Antibody Fv variants against a Planctomycetota barstar domain protein

The target is a barstar (barnase inhibitor) domain-containing protein from Planctomycetota.

Target sequence: MLIRIDARRLTDAAGLHATLSEVLGFPAGYGKNLDALVDCLTHLDDPKAGMTKVHVLPGQVALLVIDHLTGKSAKEAAQVTALLDAVAFVNWRRLEKGQPPVLAVAYDHG

Starting Fv, numbered sequentially along each chain: VH: EVQLQQSGAELVRPGASVKLSCTASGFSVADSYMHWVKQRPEQGLEWIGRIFPGKGIIRYAPKFQDKATITADTSSNTAYLQLSSLTSEDTAVYYCTREEFDDDILKNYWGQGTTLTVSS VL: DIQMTQTTSSLSASLGDRVTISCRASQDIYDELNWYQQKPDGTVKLLIYYADRLQSGVPSRFSGSGSGTDYSLTISNLEQEDIATYFCQQVTRAPWTFGGGTKVEIK

A model of the two together, with the target as the first chain:
């Protein structure tokens, strides 16, 4: 599963959350903070939780590809770091419970 | 008008349990995160946990994992906090709060607080 | 856990003063910071979210600023109704910790 994230929208916290909500289909009432993002991503392999419209099969990962990353803005870098921290925390917490990881991130300076 | 009406003050003995309520009007708890917060005069504010009743997702601060049970009843539009094995450390004011985004606008409200006194 | 520090627990100011309240996080919280006002009667209101966004119905004399680990709440023209305790809260990572509060009093 490959999901594209447009870095031109990663300009502040609101932009990060709007982008991820749109590409992964988060539910109404999404909390729009990193804690809420972690909650939604933790359930990527559980369609019945209703936390996303995009899902992975058990043992598979969603590849988040960050497009249009410039590497030239401190605001862009901060939000990319926030996303990476969220992904790492989700995978860490799952691995601690004996569950497989659900996420990977790729990007290109392009 | 949005309101969160919390249950009245409680005086209980050590070792007992208590269940505090928080009834919402003007919005549906099913569409919100409902949080509980403890306040003691010298200890400040402590986040206990939250529930997203529409999906049944619950999370606790580790400190309260074995003390608190958070539930909600969407048909009565009410969130609950149950505290077990009460001690003097549980004497505090307990707030329920609403957290919901409508697009990028955060909707946040606090109930009036419920005073719990644990005394022999 | 992310620790939130408000080093000033109490301050006194005159009506009309500019008041600044500081809050520091133990790690980057990516601007996911709320400011709350608690009146003496216990009533709590959200003032600021995302570090600098003013909540609807909050007077424009309130503003928030900061980034990374260092954040501030400013009251540009202190009024009698602003006598309260002000708390910051991070919402980046549970448990969602609060600062210890800063009580504002009239000198």

All structures and binding effects here are computed estimates that experiments would have to confirm.

Variant 1. The edits are heavy p.Arg50Trp + heavy p.Asp104Trp. Arg50, in CDR-H2, forms salt bridges with target Asp35 and Asp39, and Asp104, in CDR-H3, forms one with target Lys32. The pair is predicted to impair binding severely. No reliable pose emerges. Replacing complementary charges with bulky neutral rings is a likely cause, though the edits cannot be judged separately.

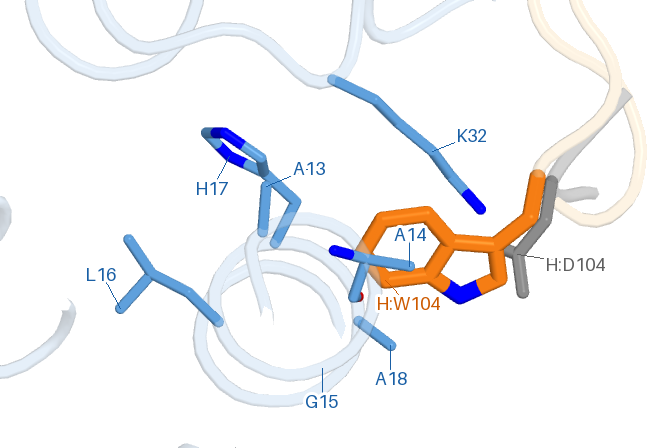
Heavy p.Asp104Trp, laid onto the earlier pose near target Ala13, His17 and Lys32, with the old side chain gray, the new one orange and the target blue. These views use one predicted model apiece and draw its polar contacts as dashes; the text follows the consensus of the predictions, so the two can differ.

Variant 2. Light p.Thr92Trp changes a CDR-L3 residue that rests against target Leu34 and makes a backbone-to-backbone hydrogen bond with target Asp35. This edit alone is predicted to impair binding greatly. The complex cannot be modelled with confidence, perhaps because an indole is too large where the backbones approach so closely.

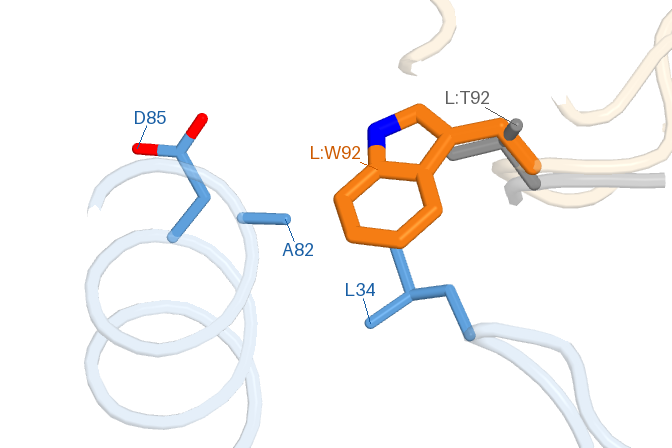
Light p.Thr92Trp with target Leu34, Ala82 and Asp85.

Variant 3. Next comes light p.Tyr30Leu + light p.Ala94Leu. Tyr30, in CDR-L1, lies against target Leu34, Thr81 and Ala82 and hydrogen-bonds to Asp85, while the Ala94 backbone bonds to target Asp35. The variant is predicted to impair binding sharply. Leu30 contacts target Ala78 and Ala82 but has no hydroxyl for Asp85. Leu94 touches target Asp35 without the hydrogen bond, and light Thr92 also loses its bond there. These polar losses probably outweigh the new nonpolar contacts.

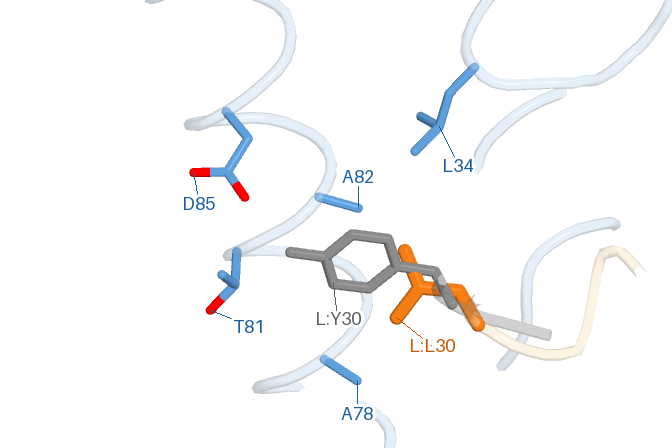
Light p.Tyr30Leu with target Leu34, Ala78, Thr81, Ala82 and Asp85.

Variant 4. This variant carries heavy p.Glu99Asp + light p.Thr92Asn. Glu99, in CDR-H3, hydrogen-bonds to target Asn33, and Thr92 meets target Leu34 and Asp35. The combination is predicted to improve binding and becomes the running best. Asn92 keeps the threonine's contacts, whereas the shorter Asp99 has no lasting contact with the target. Heavy Ser32 gains a bond to the target Gly29 backbone and heavy Phe52 meets Gly29 and Met51, while light Val91 and Trp96 lose some packing. The heavy chain may settle more favorably, but neither edit can be credited alone.

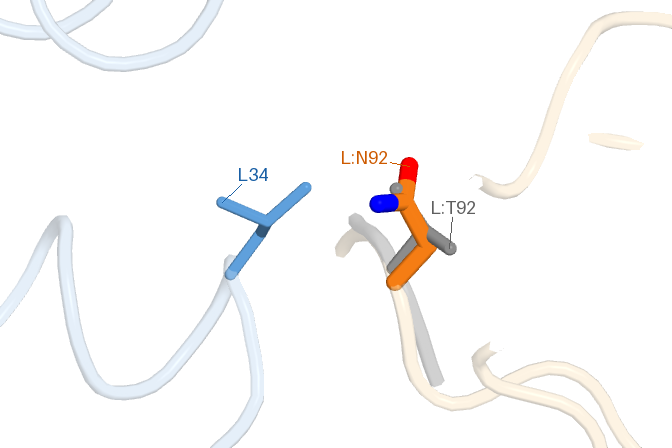
Light p.Thr92Asn with target Leu34.

Variant 5. Heavy p.Phe101Leu replaces a CDR-H3 ring that covers target Gly31 and Lys32. The edit is predicted to impair binding markedly. Leu101 reaches only Lys32, and hydrogen bonds from heavy Ser32, heavy Asp103 and light Trp96 disappear. Glycine leaves its backbone exposed, and a flat ring probably covers that surface better than a branched side chain.

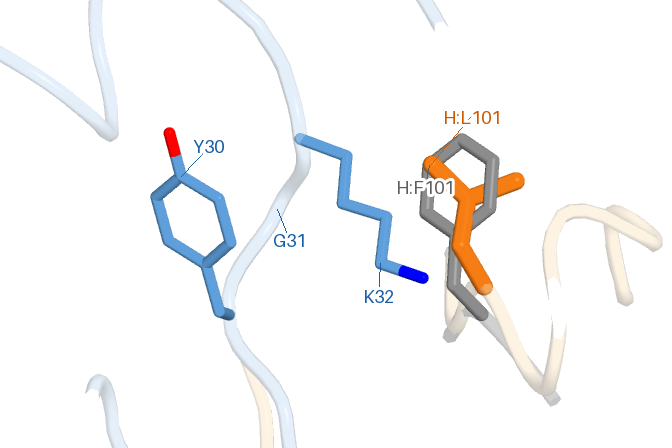
Heavy p.Phe101Leu with target Tyr30, Gly31 and Lys32.

Variant 6. Heavy p.Phe101Arg changes the same ring over target Gly31 and Lys32. Arginine is predicted to impair binding by a wide margin. It keeps both contacts and adds a hydrogen bond to the Gly31 backbone, and heavy Arg59 gains a salt bridge to target Asp35. However, heavy Ser32 and light Trp96 lose their hydrogen bonds. A flexible, positive side chain beside target Lys32 may cost more than the additions repay.

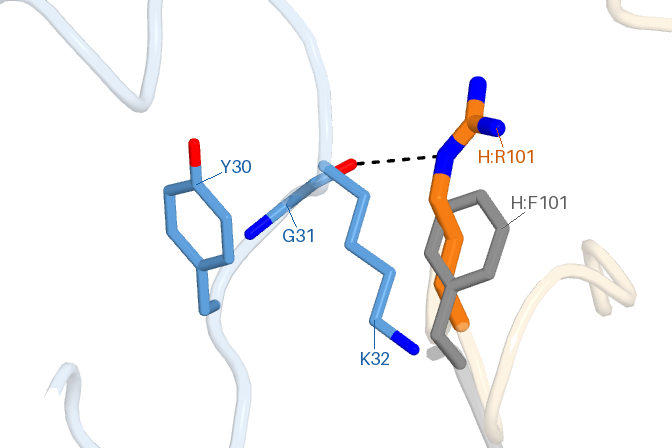
Heavy p.Phe101Arg with target Tyr30, Gly31 and Lys32.

Variant 7. The edits are light p.Glu32Trp + light p.Arg93Phe. Glu32, in CDR-L1, hydrogen-bonds to target His17 and the Leu34 backbone and lies against Asn33 and Leu34. Arg93, in CDR-L3, leans on target Phe89. Together the edits are predicted to impair binding severely, and the pose becomes uncertain. Tryptophan cannot accept hydrogen bonds as a carboxylate does and may crowd the site, though Phe93 could also contribute.

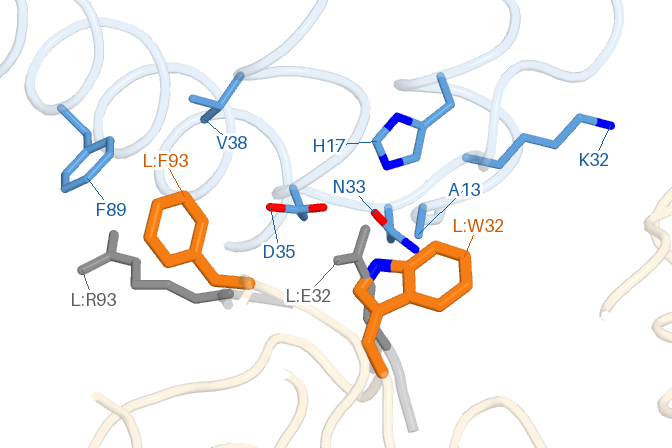
Light p.Glu32Trp + light p.Arg93Phe with target residues including His17, Asn33 and Phe89.

Variant 8. Here the combination is heavy p.Phe52Tyr + light p.Glu32Trp. Phe52, in CDR-H2, touches target Gly29 and Met51, and Glu32 bonds to target His17 and Leu34. This too is predicted to impair binding greatly. No dependable pose is found. Suspicion falls on the recurring Trp32, so little is learned about the added hydroxyl at heavy 52.

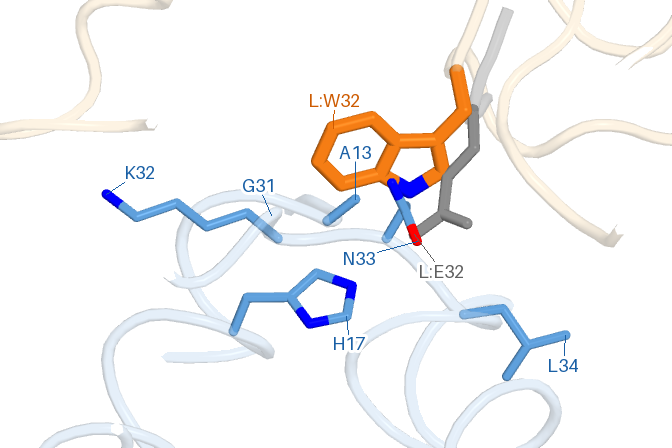
Light p.Glu32Trp with target residues including His17, Asn33 and Leu34.

Variant 9. The edits are heavy p.Tyr33Ala + light p.Val91Leu. Tyr33, in CDR-H1, sits against target Gly31 and hydrogen-bonds to Asp39, while Val91, in CDR-L3, only grazes target Asn33, Leu34 and Asp35. They are predicted to impair binding substantially. Ala33 makes no stable contact, and heavy Arg50 loses its salt bridges to target Asp35 and Asp39. New bonds from the Leu91 backbone to target Asn33 and from heavy Arg59 to Asp35 do not compensate. The tyrosine may help organize the contacts around these aspartates.

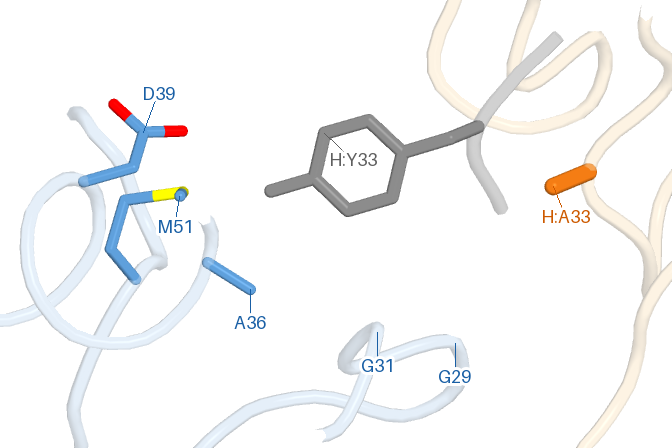
Heavy p.Tyr33Ala with target Gly29, Gly31, Ala36, Asp39 and Met51.

Variant 10. Heavy p.Phe101Glu puts an acid in place of the ring on target Gly31 and Lys32. The change is predicted to impair binding strongly. No trustworthy pose results, despite the chance to pair with lysine. This suggests that covering the loop matters more than matching its charge.

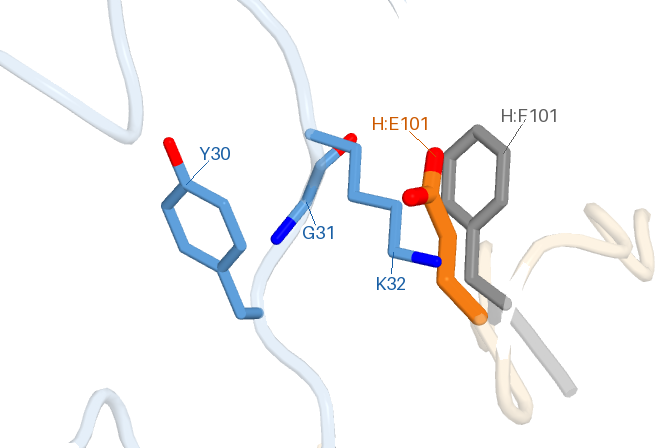
Heavy p.Phe101Glu with target Tyr30, Gly31 and Lys32.

Variant 11. This variant combines heavy p.Ile57Gly + light p.Glu32Trp. Ile57, in CDR-H2, contacts target His43 and Met51, and Glu32 again holds target His17 and Leu34. The pair is predicted to impair binding drastically, leaving the pose unresolved. Glycine removes a nonpolar side chain, but the same result with different partners makes Trp32 the likeliest common cause.

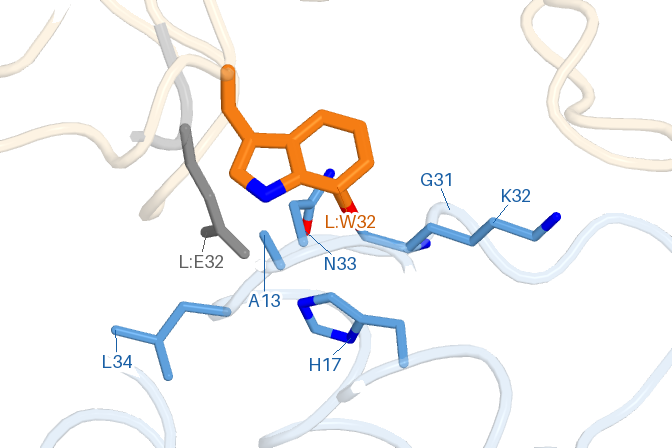
Light p.Glu32Trp with target Ala13, His17 and Gly31 through Leu34.

Variant 12. Heavy p.Tyr33Phe + heavy p.Phe52Asn alters the tyrosine that meets target Gly31 and Asp39 and the ring against target Gly29 and Met51. The variant is predicted to impair binding. Phe33 only brushes target Gly29, and Asn52 has no persistent contact. As in variant 9, heavy Arg50 loses its salt bridges while heavy Arg59 picks up target Asp35. The repeat suggests that the Tyr33 hydroxyl supports Arg50, although losing the ring at 52 may also matter.

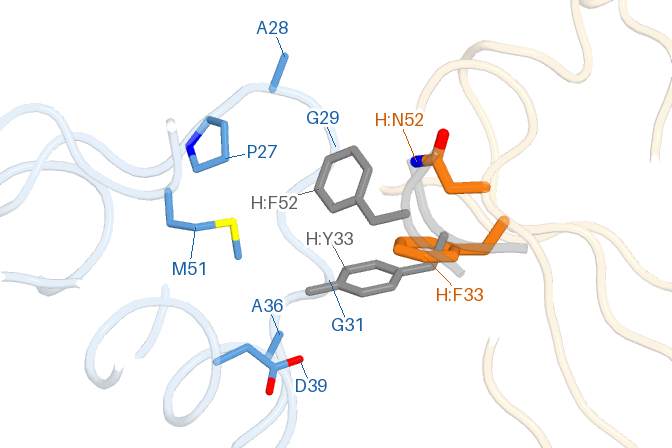
Heavy p.Tyr33Phe + heavy p.Phe52Asn with target residues including Gly29, Gly31, Asp39 and Met51.

Variant 13. The edits are heavy p.Ile57Leu + heavy p.Phe101Trp. Ile57 touches target His43 and Met51, and Phe101 covers target Gly31 and Lys32. This pairing is predicted to improve binding, and both edits enter the running best. Leu57 lies against target Asp39 and Met51. Trp101 keeps the ring contacts and hydrogen-bonds to the Gly31 backbone, while heavy Ser32 loses its bond to target Gly29. An indole offers a flat face and a donor without arginine's charge, which may help, but Leu57 could equally be responsible.

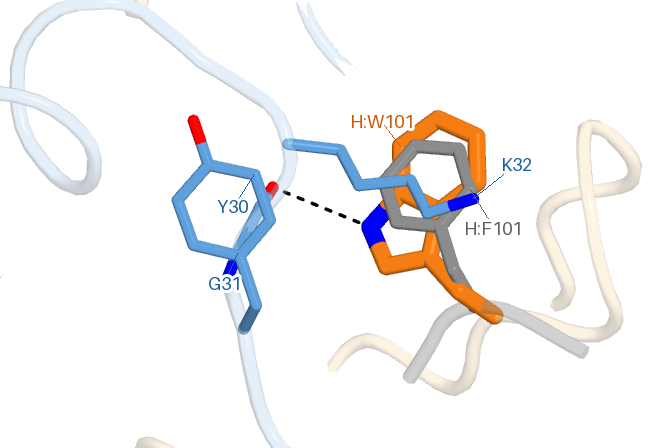
Heavy p.Phe101Trp with target Tyr30, Gly31 and Lys32.

Variant 14. Next is heavy p.Trp101Phe + light p.Val91Thr. Trp101 covers target Gly31 and Lys32 and bonds to the Gly31 backbone, while Val91 skims target Asn33 through Asp35. Binding is predicted to stay about the same, and neither edit is kept. Phe101 retains the packing without the hydrogen bond. Thr91 contacts target Asn33 and bonds backbone to backbone with Asp35, and heavy Ser32 regains target Gly29. Gains and losses may cancel, or either ring may serve at 101.

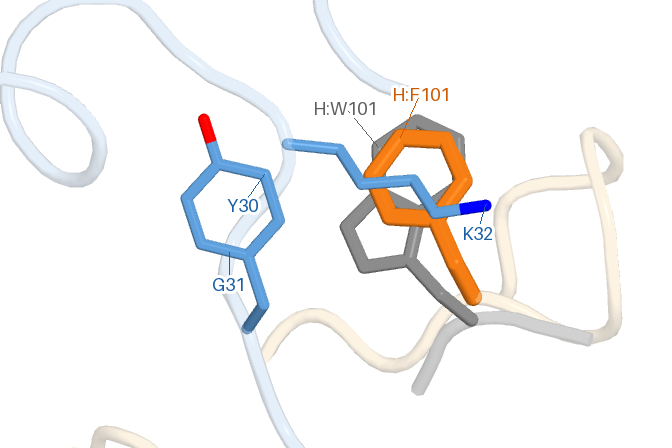
Heavy p.Trp101Phe with target Tyr30, Gly31 and Lys32.

Variant 15. Heavy p.Leu57Thr changes the side chain resting on target Asp39 and Met51. Threonine is predicted to impair binding. It makes no sustained contact, and heavy Tyr33 loses target Gly31, Ala36 and Asp39, despite gains at heavy Arg59 and light Val91 and Trp96. The position probably needs a longer nonpolar side chain to reach target Met51.

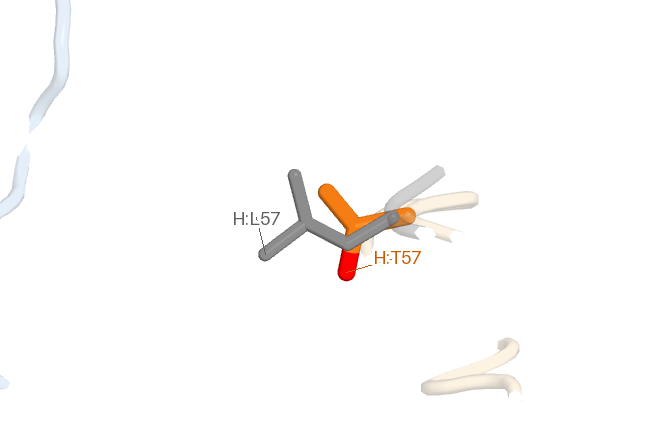
Heavy p.Leu57Thr, with the old binder laid onto the new pose and no target residue close enough to draw.

Variant 16. Light p.Asn92Thr restores the starting residue where asparagine touches target Leu34 and bonds to the Asp35 backbone. The reversion is predicted to improve binding and joins the running best. Thr92 makes the same contacts, so they do not explain the gain, though its methyl group may suit leucine better. Elsewhere, heavy Ser32 recovers target Gly29 and heavy Leu57 reaches target His43. In hindsight, heavy Asp99 is the likelier source of the benefit in variant 4.

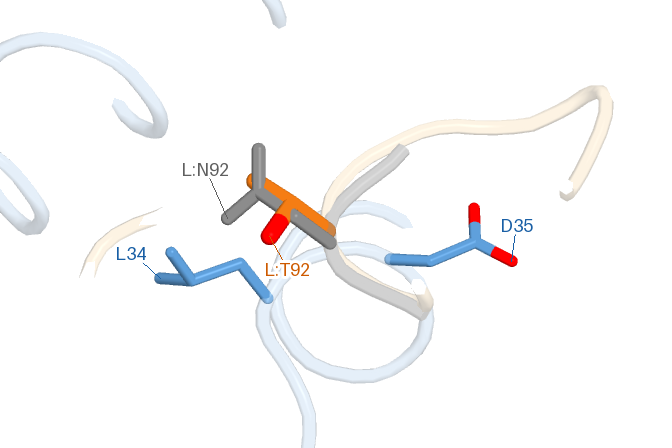
Light p.Asn92Thr with target Leu34 and Asp35.

Variant 17. The edits are heavy p.Asp31Ala + light p.Tyr50Ser. Asp31, in CDR-H1, has only a glancing contact with target Gly29. Tyr50, in CDR-L2, lies on target Ala13 and Ala14 and hydrogen-bonds to the Lys32 backbone. The pair is predicted to impair binding. Ala31 remains marginal, Ser50 holds no regular contact, and light Glu32 loses its bond to target His17. The tyrosine is probably the greater loss, since serine lacks both its surface and its reach.

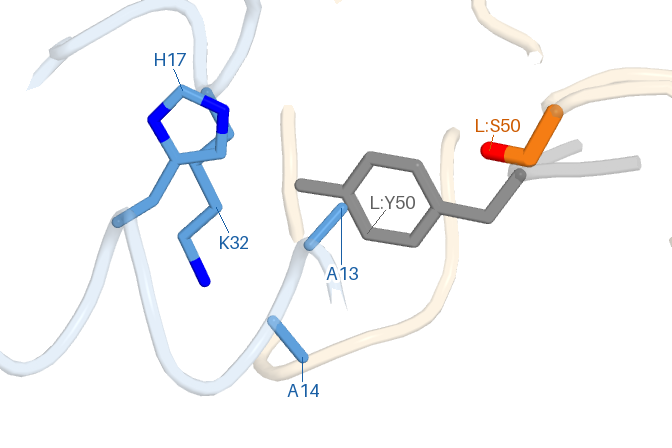
Light p.Tyr50Ser with target Ala13, Ala14, His17 and Lys32.

Variant 18. Heavy p.Asp103Glu lengthens a CDR-H3 residue whose backbone hydrogen-bonds to target Lys32. The edit is predicted to leave binding essentially unchanged and is not kept. Glu103 makes the same bond, which plausibly depends little on side-chain length.

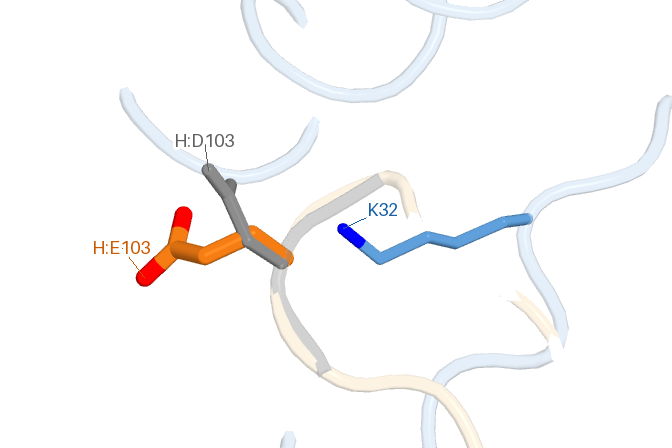
Heavy p.Asp103Glu with target Lys32.

The best design overall is variant 16, which differs from the start by heavy p.Ile57Leu + heavy p.Glu99Asp + heavy p.Phe101Trp. It is predicted to improve binding greatly over the starting Fv, and its interface is modelled with confidence.

Final Fv: VH: EVQLQQSGAELVRPGASVKLSCTASGFSVADSYMHWVKQRPEQGLEWIGRIFPGKGLIRYAPKFQDKATITADTSSNTAYLQLSSLTSEDTAVYYCTRDEWDDDILKNYWGQGTTLTVSS VL: DIQMTQTTSSLSASLGDRVTISCRASQDIYDELNWYQQKPDGTVKLLIYYADRLQSGVPSRFSGSGSGTDYSLTISNLEQEDIATYFCQQVTRAPWTFGGGTKVEIK

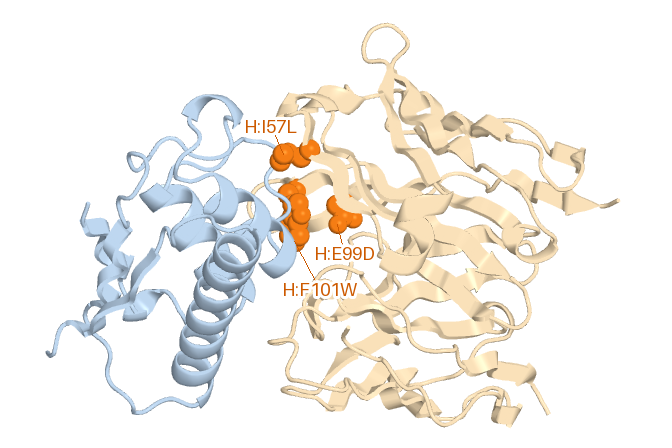
The whole final complex, with the target pale blue, the binder pale orange and side chains that differ from the start as orange spheres.

The predictions favor a binder that covers the target's Gly29 to Lys32 loop with rings and meets the following helix with polar groups. Heavy 101 suits tryptophan or phenylalanine over target Gly31 and Lys32, and disfavors leucine or either charge. Target Asp35 and Asp39 are served by heavy Arg50, the heavy Tyr33 hydroxyl and light Trp96. Target Met51 takes nonpolar partners, with phenylalanine at heavy 52 and leucine or isoleucine at heavy 57. Aspartate appears preferable at heavy 99, though it is never tested alone, and heavy 103 accepts either acid.

On the light chain, the predictions favor glutamate at 32 for target His17 and the Leu34 backbone, and a compact residue at 92, preferably threonine, beside target Leu34 and Asp35. Tyrosines at light 30 and 50 combine packing with hydrogen bonds to target Asp85 and the Lys32 backbone, respectively, although the evidence for them comes from paired edits. The changes to avoid are tryptophan at light 32 or 92, trimming the interface tyrosines, and giving up the charge that faces target Asp35 and Asp39.